Designing a minibinder against a Flavobacterium helix-turn-helix protein

A histidine near the start of a helix sat in the middle of our site, with a tyrosine to one side and several lysines and arginines around it. The target was a Cro/C1-type helix-turn-helix DNA-binding protein from Flavobacterium, and its partner was a helical minibinder of 93 residues. Every structure and every change in binding here was computed, and none was checked by measurement.

The target sequence: MLYLNLASIFKARQIEKPYSFLVKIGIAPHTASKIIRNDMHVLRLNHVELICLHLHCEPNDLLAFKPEKNMLLNNNHPLNKLIPQQEEFNWQETLKTLPVSKLKEVAKFLNDTNQEDQ

The starting binder: GKSLAELYEEYEEEYDDEGDEDLLDVLFKKFGLSEDQKEQFLELHAAELDNGGEEAVLEALEKGEENFDEDVIKFYKEFKNAERSYEEKIRNQ

At the outset, binder residues E12, D22, L23 and L24 surrounded that histidine, the target's H30. The binder's third helix lay against target Y19, while acidic side chains paired with target K34 and R37. Each design was made from, and compared with, the best so far, which I will call the reference.

1. The design with L49E and E87K behaved as a compromised binder in the prediction. In helix 3, L49 had rested against target Y19 and S33. The glutamate instead hydrogen-bonded to the target's Y19 backbone and S20, and binder D50 lost its hold on Y19. In helix 5, E87K turned a salt bridge with target R37 into a meeting of like charges. Either mutation could have been responsible.

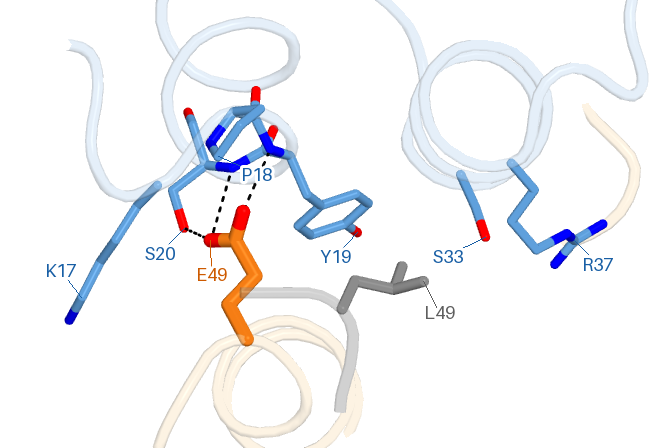
L49E beside target K17, Y19, S20 and S33, with the old side chain gray, the new one orange and target residues blue. The close-ups each come from a single predicted structure, whose polar contacts are dashed; some don't hold up in repeat predictions, and the text doesn't count them.

2. Carrying D22P and L49V, the binder formed a far weaker predicted interaction than the reference. No reliable complex emerged, leaving only the old contacts to guide us. The loop residue D22 had hydrogen-bonded to the backbone of target H30 and T31, which a proline side chain cannot do. Valine may also have fallen short of target Y19.

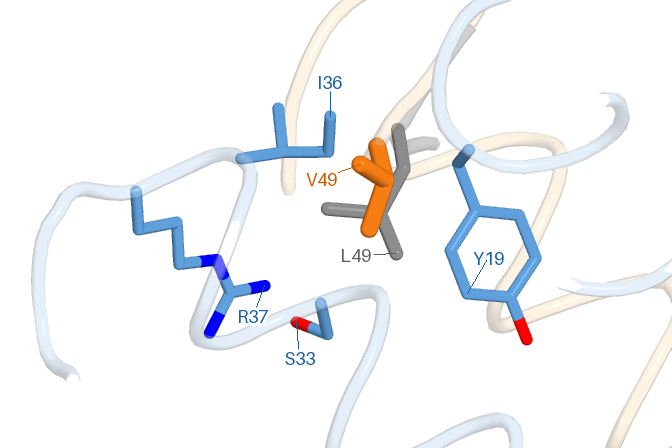
L49V near target Y19 and S33.

3. Y11G and D22Y made the binder inferior to the reference in modelled binding. Y11, in helix 1, had only grazed target H30, whereas D22 had been closely engaged. Neither replacement kept a steady contact, and new salt bridges to target K34 and R44 apparently did not compensate.

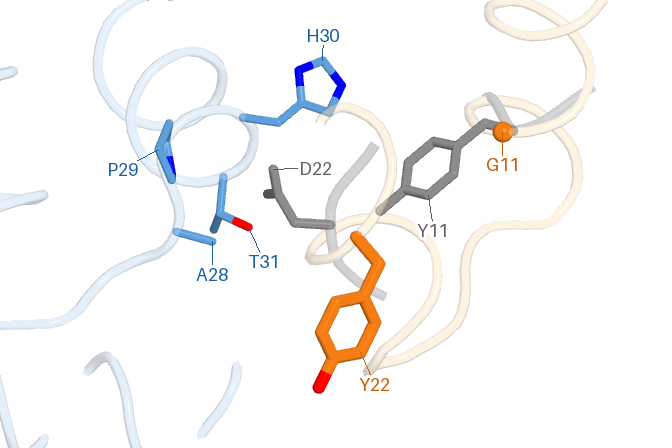
D22Y and Y11G with target A28, P29, H30 and T31.

4. The design with E12L and D50R was predicted to be severely compromised, and its position on the target was uncertain. E12 had linked helix 1 to target H30 and K34, while D50 had hydrogen-bonded to the target's Y19 backbone and S20. Both carboxylates were gone, and arginine would plausibly have brought positive charge up against target K17.

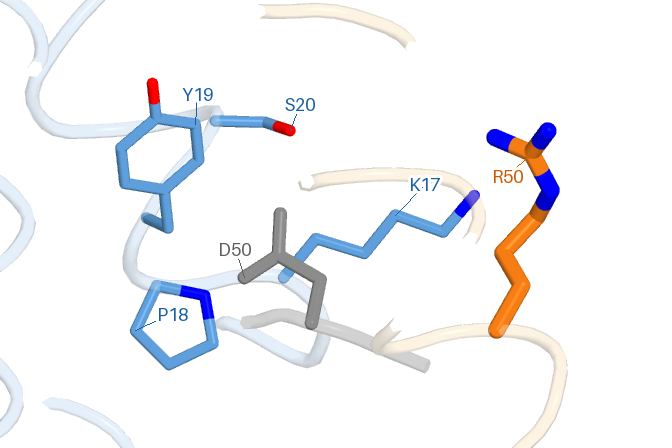
D50R overlaid on the reference pose, beside target K17, Y19 and S20.

5. With H45R and E83K, the computed interaction roughly matched that of the reference, which stayed in place. H45 gave up its packing and hydrogen bond with target Y19, E83 gave up its salt bridge, and both new positive charges sat near target R37. Binder D16 gained a backbone hydrogen bond to target R44, but the contacts did not really explain this tolerance.

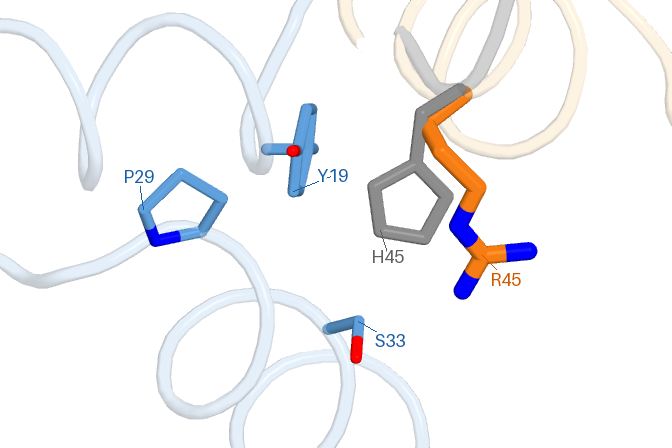
H45R near target Y19, P29 and S33.

6. L49P and E87L left the binder far inferior in predicted binding, with no trustworthy bound arrangement. Proline lacks the backbone hydrogen that a helix needs, so it may have distorted helix 3 beside target Y19. Leucine at 87 also removed a charge that had paired with target R37.

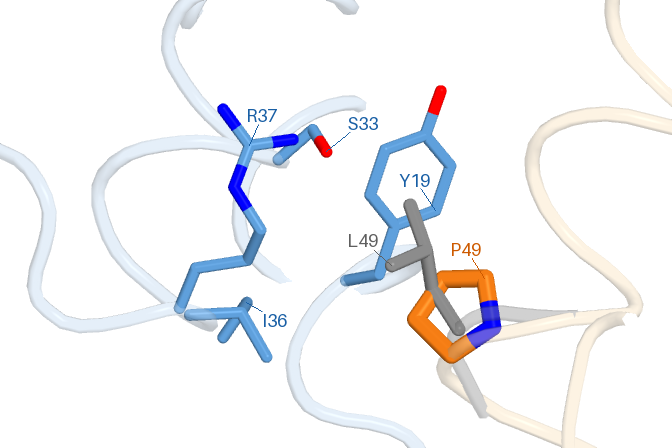
L49P near target Y19, S33 and R37.

7. The design with L23E and K80Y was modelled as a poorer binder. In helix 2, the glutamate stayed against target H30 and added a hydrogen bond, while K80Y removed a positive charge near target R37. That sounded helpful, but binder R84 now approached R37, and D22 lost a hydrogen bond to target T31. Disturbing D22 may have outweighed the gains.

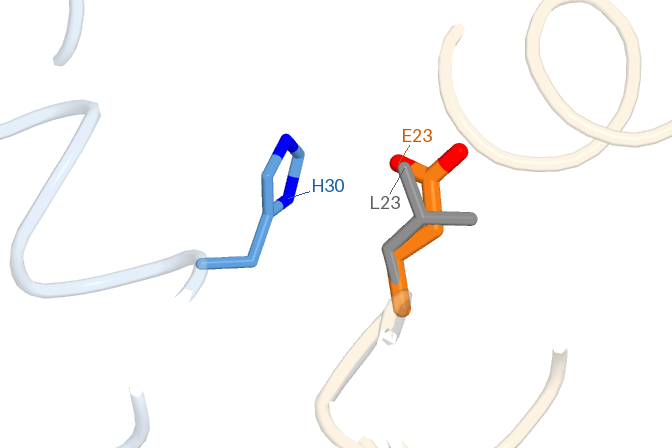
L23E beside target H30.

8. Carrying D22N and E48A, the binder was expected to interact more weakly than the reference. Asparagine, although nearly the shape of aspartate, kept only a contact with target A28, suggesting that the hydrogen bonds depended on negative charge. Meanwhile, E48A removed a salt bridge from helix 3 to target R37, and binder H45 lost its hydrogen bond to target Y19.

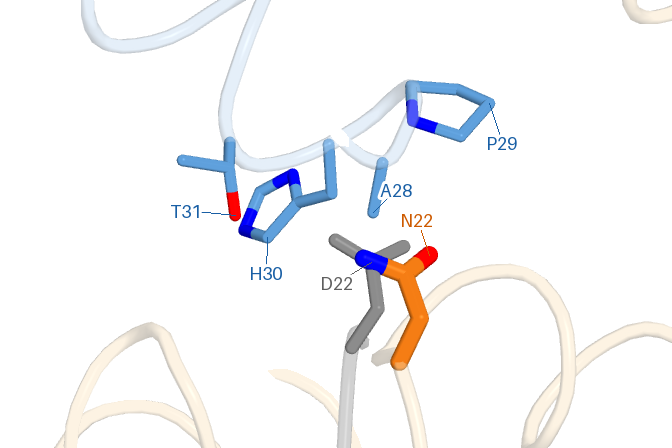
D22N with target A28, H30 and T31.

9. In predicted binding, H45I and D50I put the binder far below the reference. It could not be placed with confidence. Both original residues had hydrogen-bonded to target Y19, which isoleucine side chains cannot do. Since position 45 had accepted arginine, D50I seemed the likelier cause, though it was not tested alone.

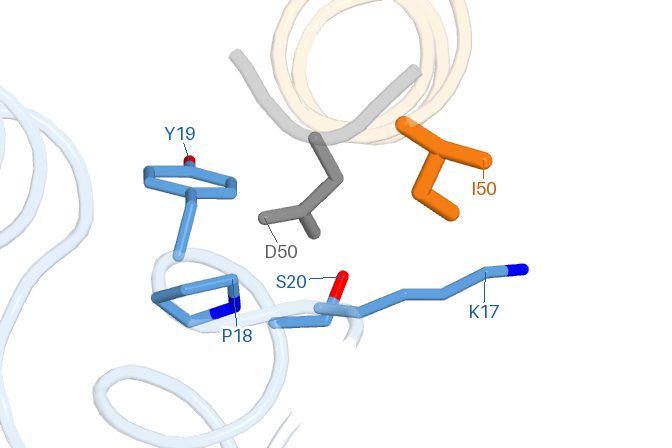
D50I overlaid on the reference pose, near target K17, Y19 and S20.

10. The design with E12W and G19Y came out heavily compromised in the calculation, without a dependable complex. Tryptophan could not replace the salt bridge from E12 to target K34. The binder's G19 had merely brushed target R44, but its loop may have needed glycine's flexibility.

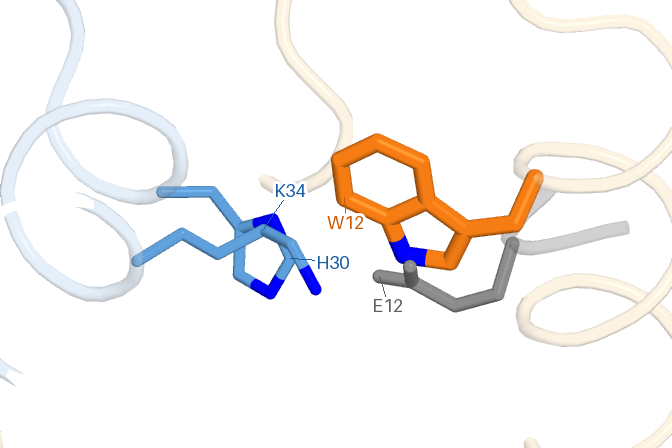
E12W beside target H30 and K34.

11. With L23K and H45F, the modelled interaction was weaker than that of the reference. Lysine still leaned on target H30, and phenylalanine met target Y19 and S33, though without histidine's hydrogen bond. Binder D22 lost its bonds to target T31 and its packing against H30. As in design 7, a charge at position 23 coincided with an unsettled neighbour.

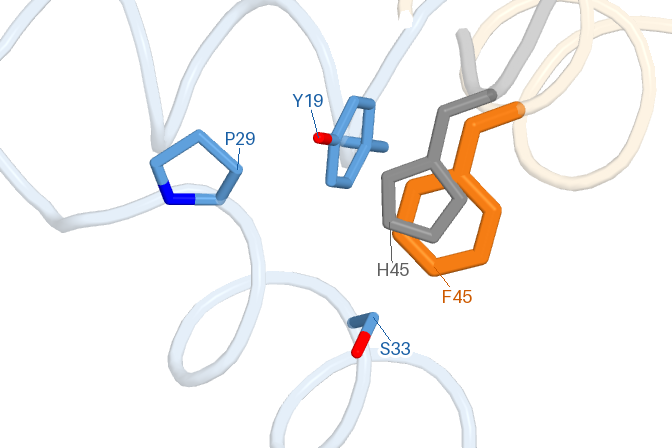
H45F near target Y19, P29 and S33.

12. L42I and F68V made the binder superior in predicted binding, and this design became the reference. In helix 3, isoleucine touched target P29 just as leucine had, and loop position 68 had no lasting target contact before or after. The contacts did not explain the gain.

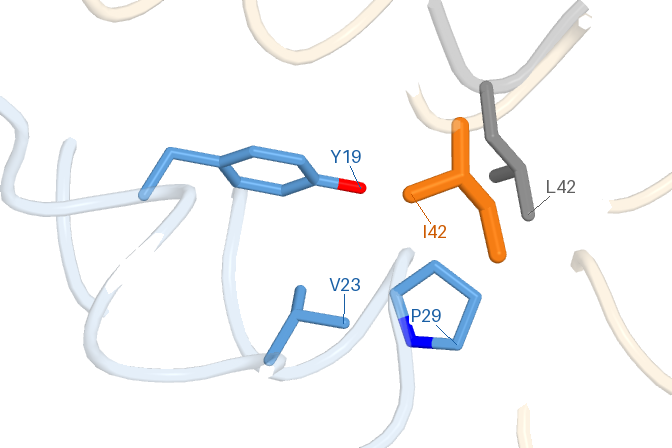
L42I with target Y19, V23 and P29.

13. The design adding D17T and D22W was predicted to be a much poorer binder. In the new reference, D17 of helix 1 had paired with target K34, rested against M40 and V42, and hydrogen-bonded to the H41 backbone. Neither threonine nor tryptophan held any steady contact, so these interactions vanished along with those of D22.

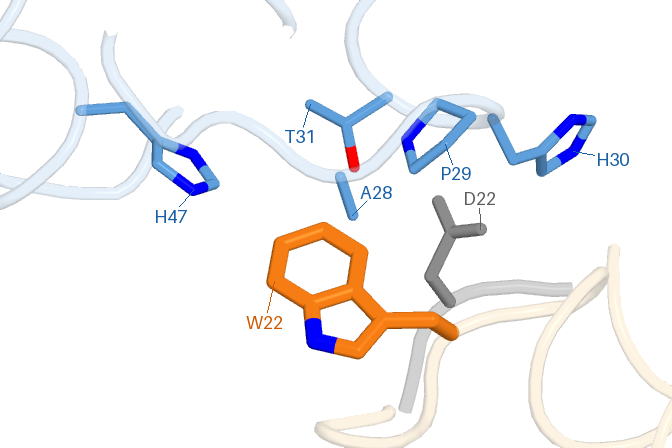
D22W near target A28, P29, H30 and T31.

14. Carrying D20G and L23T, the binder formed a stronger computed interaction than the reference, and both mutations were carried forward. D20 had only skimmed target R44, whereas glycine made a backbone hydrogen bond to it, replacing one from binder G19. Threonine stayed against target H30. In helix 1, Y8 gained a hydrogen bond to H30 and Y15 engaged target T31 and M40, although some packing on target V42 and P29 was lost. Perhaps a more flexible loop and a smaller side chain let that helix settle in.

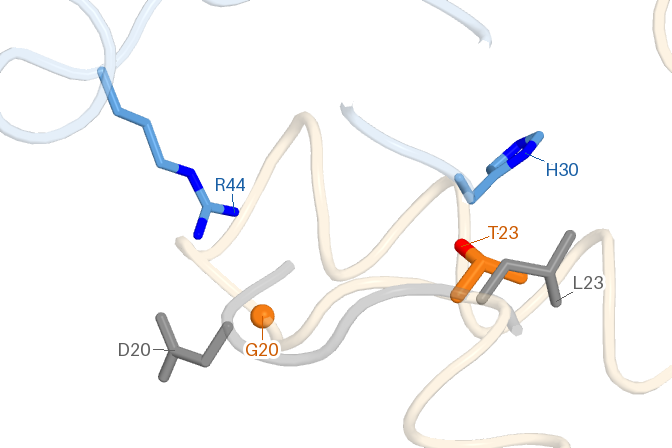
L23T and D20G with target H30 and R44.

15. G19A and D50F left the binder far inferior to this reference in expected binding, and no convincing complex was found. Alanine may have restricted the loop near target R44, while phenylalanine could not supply the hydrogen bonds from D50 to target Y19 and S20.

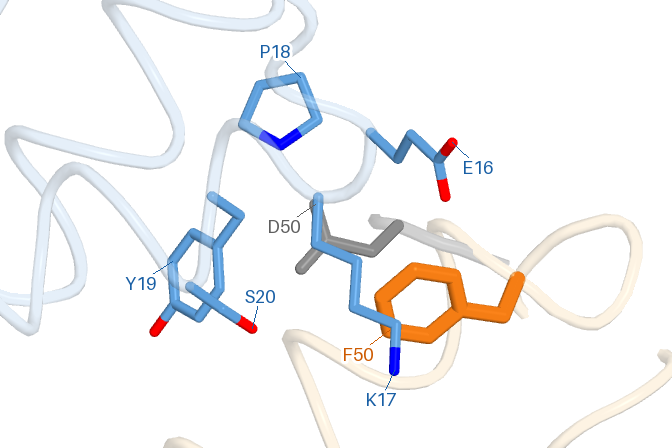
D50F overlaid on the reference pose, with target K17, Y19 and S20.

16. The design with D50E and N51Y behaved as a weaker binder in the prediction. Glutamate preserved the contacts of aspartate, and tyrosine turned a glancing contact with target K17 into packing and a hydrogen bond. Elsewhere, despite some gains, binder Y15 let go of target R44 and binder F79 left target H30. The larger side chains may have shifted the whole binder.

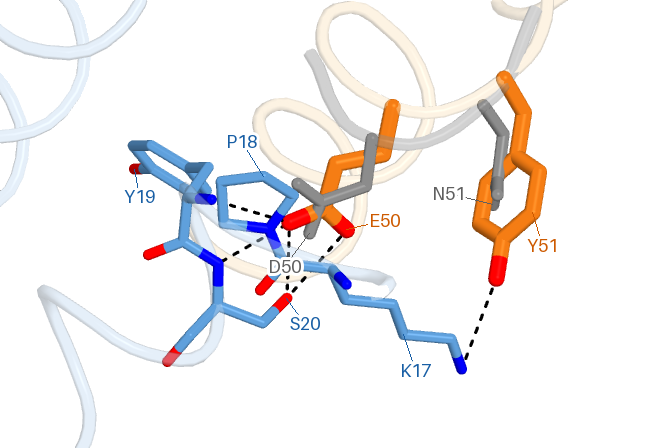
D50E and N51Y beside target K17, Y19 and S20.

The best overall was design 14, carrying D20G, L23T, L42I and F68V. It had a confidently modelled interface and was predicted to bind far better than the start.

Its sequence: GKSLAELYEEYEEEYDDEGGEDTLDVLFKKFGLSEDQKEQFIELHAAELDNGGEEAVLEALEKGEENVDEDVIKFYKEFKNAERSYEEKIRNQ

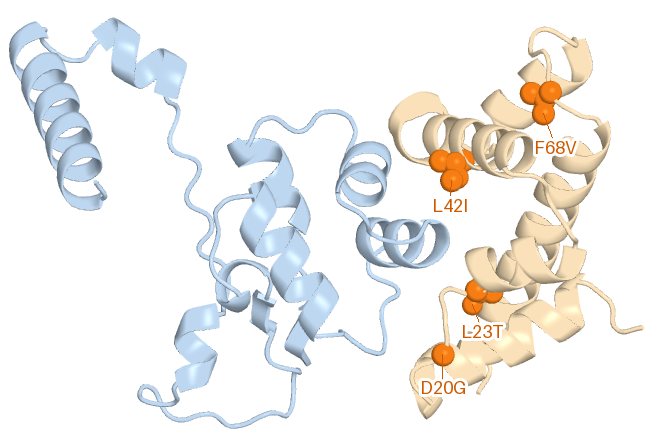
The final complex, with the target pale blue, the binder pale orange and side chains that differ from the start as orange spheres.

So what did this target want? The predictions favored aspartates at binder positions 22 and 50, hydrogen-bonded to the target backbone at H30 and T31 and at Y19 and S20, respectively. Every design that replaced either fared worse, although always alongside a second mutation. Around target H30, the favored binder offered hydrogen bonds from Y8 and E12 and uncharged packing from T23, L24 and F79. Its L49 lay against target Y19, Y15 and G20 met target R44, and glutamates faced target K34 and R37, though H45 and E83 appeared replaceable. The predictions argued against extra bulk or lost charge at either aspartate and, more tentatively, against a hydrophobic residue at 12, a charge at 23 or proline in helix 3. New contacts were no bargain when established ones loosened around that central histidine.